Substitutions in a nanobody against a bacterial ester cyclase

The target is a bacterial ester cyclase, or possibly one domain of it: MTAEQNKAIFLRFMDELRKGNLAIIDEVCSPDFAFHSPNWPNWLRGLEGARKLATYGRTLFRDTHGTLDAIIAEGDKVAVRWTLTGTWIGERRPGLPDYGEKVVVGAMSWYRFVDGKIAEDWGTEVFWPSGTPESEIREWRGNP

The starting nanobody, numbered sequentially rather than by an antibody scheme: EVQLVESGGGLVQAGGSLRLSCVASGITISNDFLAWYRQPPGNERDWVATIMDDETYYADSVKGRFTVSRDNAKNTLYLQMNSLEPEDTATYYCWDIDNDIWGQGTLVTVSS

Every structure and every change in binding described here is a prediction, not a measurement.

Provided M52Y/Y57D is present, the binder's predicted hold on the target loosens. In the starting design, two CDR2 residues reach the target: Met52 grazes its Arg58, and Tyr57 rests against its Lys19. Aspartate could in principle pair with lysine, but it offers little surface for the lysine's hydrocarbon stem. The variant cannot be placed reliably, so its new contacts are unknown, and the starting design remains the running best.

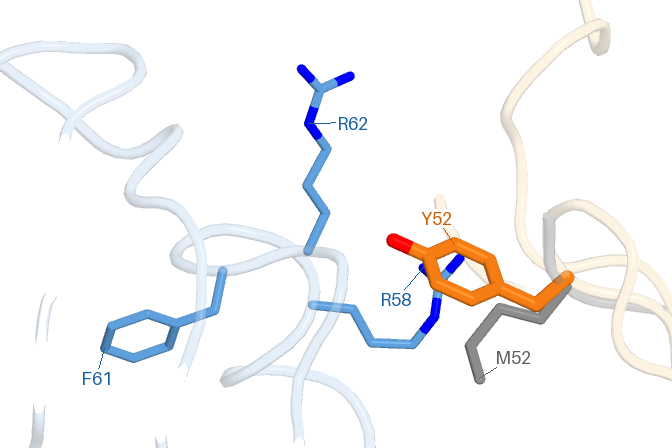
M52Y laid onto the earlier pose near target Arg58, Phe61 and Arg62, with the old side chain gray, the new one orange and target residues blue. In every panel, a dashed line is a polar contact in that particular model; the text follows the consensus of the predictions, so the two can differ.

The D100W change seems to hurt predicted binding. The binder's Asp100, in CDR3, has no consistent contact with the target, and putting a large aromatic ring there leaves the pose uncertain. No lost contact explains the result, and the substitution is dropped.

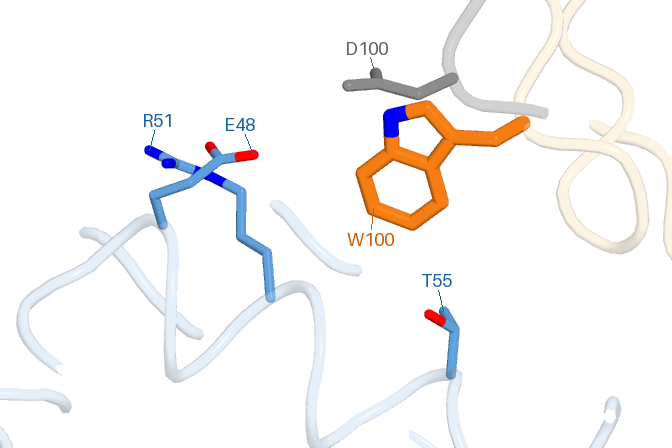
D100W with target Glu48, Arg51 and Thr55.

The binder with F33W/T50V/Y57W is a weaker predicted hit than the running best. Its Phe33, in CDR1, lies against target Gly20 and Arg58, while its Thr50, in CDR2, brushes Lys19 and Gly20. The variant enlarges two contacting rings and removes the threonine hydroxyl. Crowding is possible, but without a dependable pose no single substitution can be blamed.

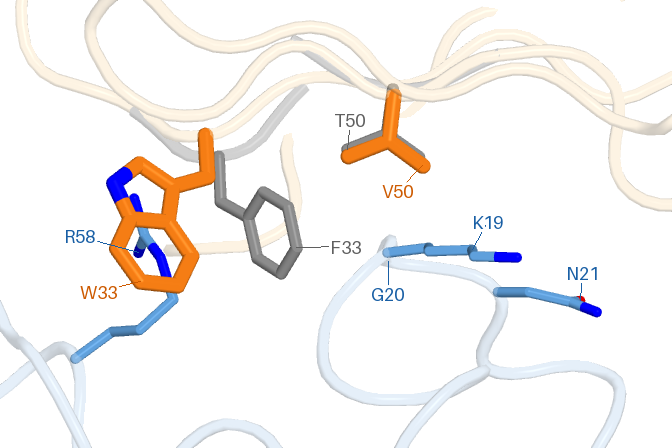
F33W and T50V laid onto the earlier pose near target Lys19, Gly20, Asn21 and Arg58.

What N31S/Y57W/D98I does to modelled binding is weaken it. The binder's Asn31, in CDR1, has no stable contact to lose, but its Asp98, in CDR3, forms a salt bridge with target Arg58 that isoleucine cannot make. That loss may matter, as may the larger ring at position 57. The new pose is too uncertain to tell.

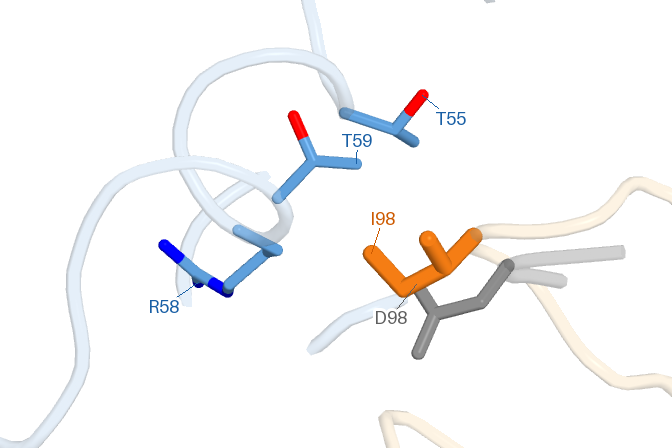
D98I with target Thr55, Arg58 and Thr59.

Once N31M is made, the binder is expected to grip the target more loosely than the running best does. A polar side chain with no regular partner becomes a longer, hydrophobic one, and the complex no longer settles into a clear arrangement. The contacts do not explain why. The starting design still stands.

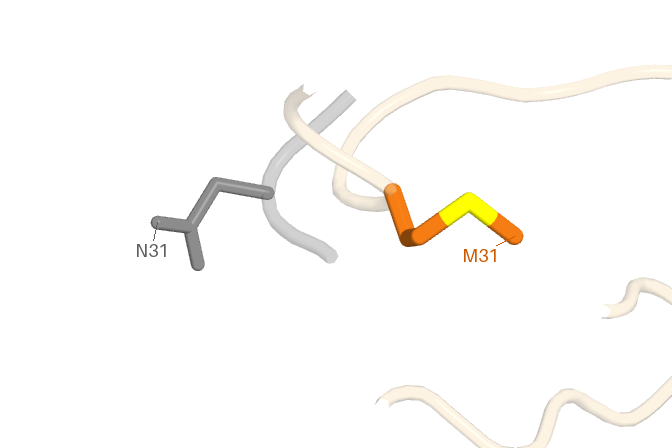
N31M laid onto the earlier pose, with no target residue close enough to draw.

It would seem that F33D leaves predicted affinity for the target higher. The binder's phenylalanine only leaned on target Gly20 and Arg58, whereas aspartate forms a salt bridge with that arginine. The binder's Ile97, in CDR3, also comes to rest against Arg58. Because this is a single substitution, the gain belongs to it, and the likely reason is that the arginine is better served by an opposite charge than by a ring. F33D is carried forward as the running best.

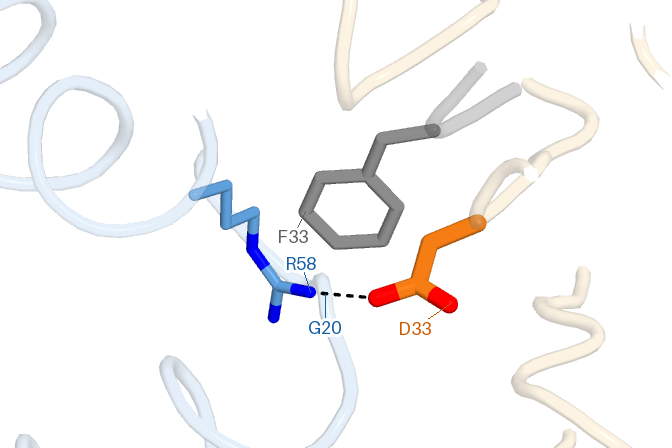
F33D with target Gly20 and Arg58.

Provided Y57F/I97N is present, the binder's modelled hold tightens. Its Phe57 keeps the ring against target Lys19 but gives up the tyrosine's hydrogen bond to Arg18. Its Asn97 leaves Arg58, where isoleucine sat, and just reaches Thr55. Elsewhere in the binder, Thr50 stops leaning on Lys19, and Asp53 in CDR2 gains a salt bridge with Arg58. That added charge pair may outweigh the losses, though neither substitution can be credited alone. Both join the running best.

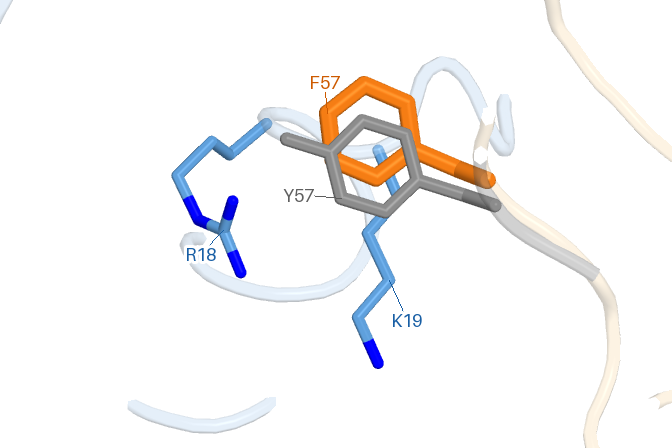
Y57F with target Arg18 and Lys19.

The T50V/D53H change seems to hurt predicted binding badly. In the running best, the binder's Thr50 hydrogen-bonds to the backbone of target Lys19 and lies against Gly20. Its Asp53 pairs with Arg58 and hydrogen-bonds to the backbone of Asp63, despite the nearby like charge. Valine has threonine's shape without its hydroxyl, and histidine lacks the negative charge. No reliable pose emerges, plausibly because two polar anchors go at once.

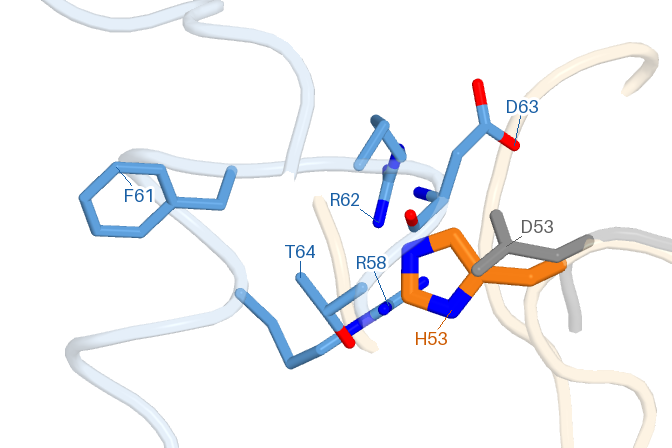
D53H laid onto the earlier pose near target Arg58, Phe61, Arg62, Asp63 and Thr64.

The binder with D33F/F57T is a far weaker predicted hit than the running best. Its restored Phe33 touches target Leu22, Thr55 and Arg58 but forms no salt bridge, and its Thr57 only skims Lys19 and Gly20. The binder shifts. Its framework Tyr37 trades a hydrogen bond to the Leu22 backbone for bonds to Asn21 and the Ala23 backbone, while its Thr50 loses the bond to Lys19 and its Met52 loses contact with that residue. The new contacts apparently cannot make up for the old ones, so the pair is discarded.

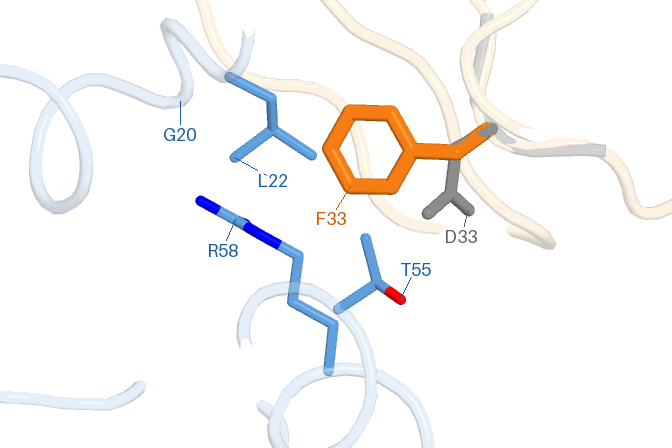
D33F with target Gly20, Leu22, Thr55 and Arg58, the old binder laid onto the new pose.

What D33L/M52Q does to predicted binding is weaken it. The binder's Leu33 makes only glancing contact with target Arg18 and Gly20, and its Gln52 grazes Arg18 where methionine lay against Lys19. As the pose moves, the binder's Thr50 settles against Lys19 and its Phe57 against Arg18, but its Asp53 loses Arg58. The salt bridges from both positions 33 and 53 are thus gone, which probably accounts for the decline.

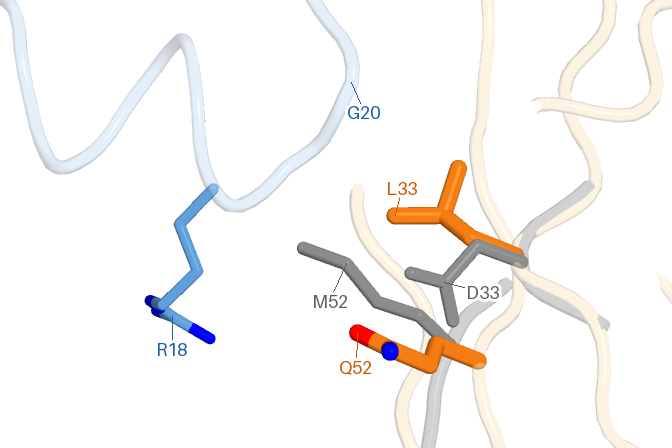
M52Q and D33L with target Arg18 and Gly20, the old binder laid onto the new pose.

Once T50E/M52D/F57W is made, the binder is expected to grip the target much more loosely than the running best does. All three original side chains meet target Lys19, one through a backbone hydrogen bond and two through nonpolar contact. Adding acids near a lysine sounds attractive, yet the variant finds no convincing placement. This patch may depend more on close fit than on charge, although the tryptophan could also be responsible.

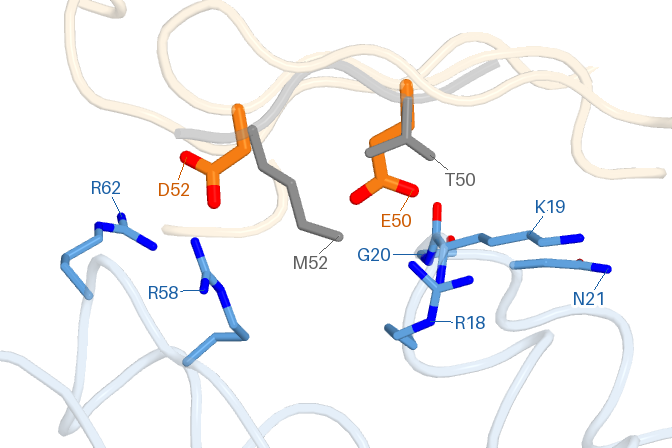
T50E and M52D laid onto the earlier pose near target Arg18, Lys19, Gly20, Asn21, Arg58 and Arg62.

It would seem that N31D/D32A/F57R leaves modelled affinity lower. In CDR1, the binder's position 31 loses a faint contact with target Arg62, and position 32 has no lasting contact before or after. Its Arg57 lies along Lys19 and Gly20 and hydrogen-bonds to the Arg18 backbone, but brings positive charge to an already positive patch. The pose shifts as it did with D33F/F57T: the binder's Tyr37 moves from Leu22 to Asn21 and Ala23, Thr50 loses its bond to Lys19, and Met52 loses that contact too. The running best is unchanged.

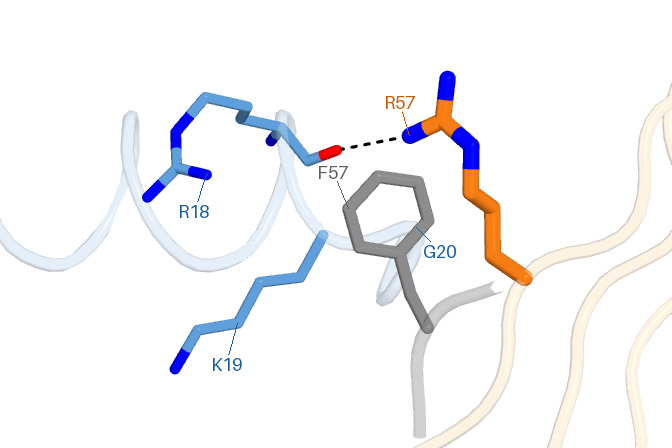
F57R with target Arg18, Lys19 and Gly20.

Provided W95K/D98Q/D100W is present, the binder's predicted hold tightens. All three positions are in its CDR3. Trp95 covered target Leu22, which Lys95 hardly reaches, and the new Trp100 now lies against both Leu22 and Arg51. Gln98 gives up the salt bridge that aspartate had by now formed with Arg62, and only brushes Arg58. The binder's Met52 leaves Lys19, while its Tyr37 adds bonds to Asn21 and the Ala23 backbone, this time keeping its bond to Leu22.

D100W alone lowered predicted binding in the starting design, so its effect appears to depend on its surroundings. Removing the ring at position 95 may make room for one at position 100, but no variant tests that separately. All three substitutions enter the running best.

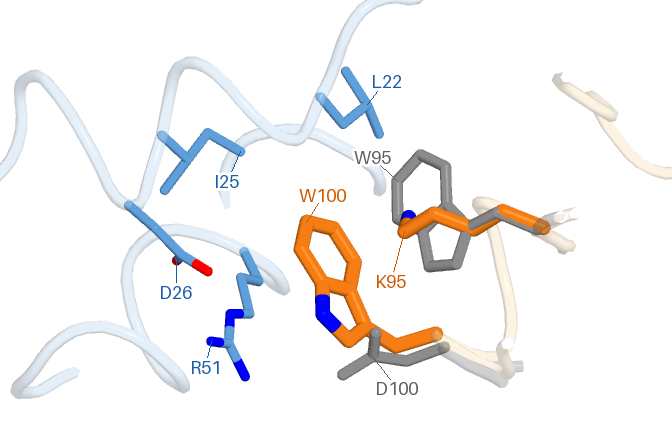
D100W and W95K with target Leu22, Ile25, Asp26 and Arg51, the old binder laid onto the new pose.

The D53Y/N97G change seems to hurt severely in the prediction. In the current running best, the binder's Asp53 bridges both target Arg58 and Arg62, and its Asn97 hydrogen-bonds to the Gly20 backbone while touching Leu22. Tyrosine removes the charge, and glycine removes the side chain and may make the loop floppier. Either could explain why no trustworthy pose remains.

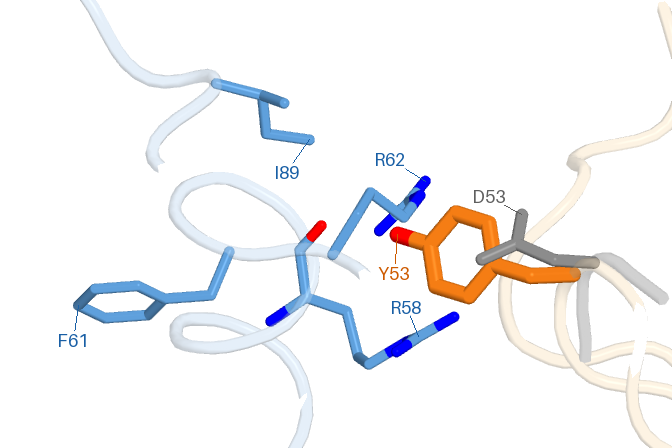
D53Y laid onto the earlier pose near target Arg58, Phe61, Arg62 and Ile89.

The binder with D33S/F57Y is a much weaker predicted hit than the running best. Its Ser33 cannot form a salt bridge with target Arg58, and its position 57 regains a hydroxyl on the ring that meets Lys19. The pose becomes uncertain. Since tyrosine was tolerated there in earlier designs, the lost charge is the likelier cause.

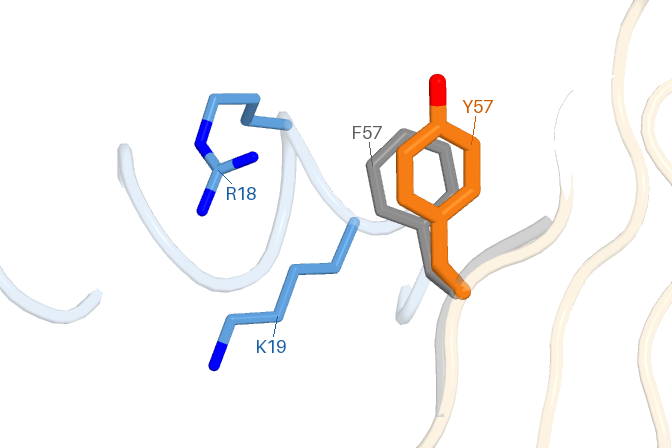
F57Y laid onto the earlier pose near target Arg18 and Lys19.

What D33N/N97S does to computed binding is weaken it sharply. At binder position 33, asparagine keeps roughly the shape of aspartate but offers target Arg58 no charge. At position 97, serine may be too short to reach the Gly20 backbone and Leu22. Both substitutions look conservative, yet together they leave the binder without a well-defined position.

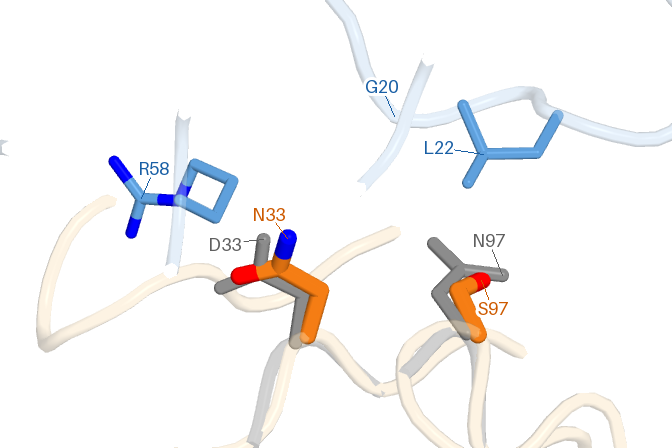
N97S and D33N laid onto the earlier pose near target Gly20, Leu22 and Arg58.

Once M52A/N97A/W100L is made, the binder is expected to grip far more loosely than the running best does. Its Met52 now lies against target Arg58, its Asn97 engages Gly20 and Leu22, and its Trp100 covers Leu22 and Arg51. Each replacement is smaller, and alanine offers no side-chain hydrogen bond. The variant cannot be positioned with confidence, probably because so much contact surface is removed.

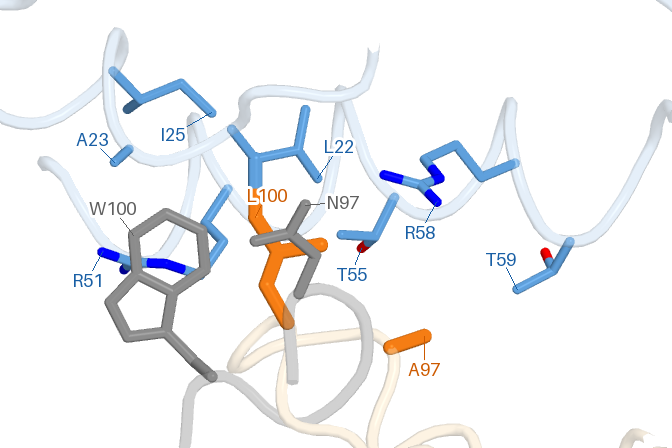
W100L and N97A with target Leu22, Ala23, Ile25, Arg51, Thr55, Arg58 and Thr59.

The best design overall carries F33D/Y57F/W95K/I97N/D98Q/D100W. It is predicted to bind far better than the start, with a confidently modelled interface. Its sequence is: EVQLVESGGGLVQAGGSLRLSCVASGITISNDDLAWYRQPPGNERDWVATIMDDETFYADSVKGRFTVSRDNAKNTLYLQMNSLEPEDTATYYCKDNQNWIWGQGTLVTVSS

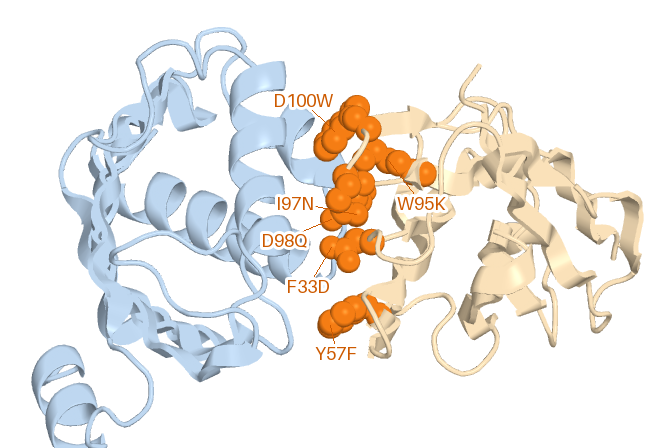
The whole final complex, with the target pale blue, the binder pale orange and side chains that differ from the start as orange spheres.

Against this target, the predictions favor negative charge facing Arg58 and Arg62. The binder's Asp33 pairs with Arg58 and its Asp53 with both, while its Met52 rests against Arg58 and its Asn31 backbone bonds to Arg62. Asp33 has the clearest support, since it is the only gain isolated by a single substitution.

Along target residues 19 to 23, the predictions favor backbone hydrogen bonds combined with nonpolar cover. The binder's Thr50, Asn97 and Tyr37 supply the bonds. Its Phe57 covers Lys19, its framework Trp47 covers Lys19 and Asn21, and its Trp100 covers Leu22 and Arg51, an arrangement favored only in the design that also has Lys95 and Gln98.

The predictions disfavor neutral replacements for the binder's Asp33 or Asp53, loss of the hydroxyl at position 50, side chains smaller than asparagine at position 97, and tryptophan, threonine or the charged residues tried at position 57. Most of these were tested in combination, so they are cautions rather than separate verdicts on each residue.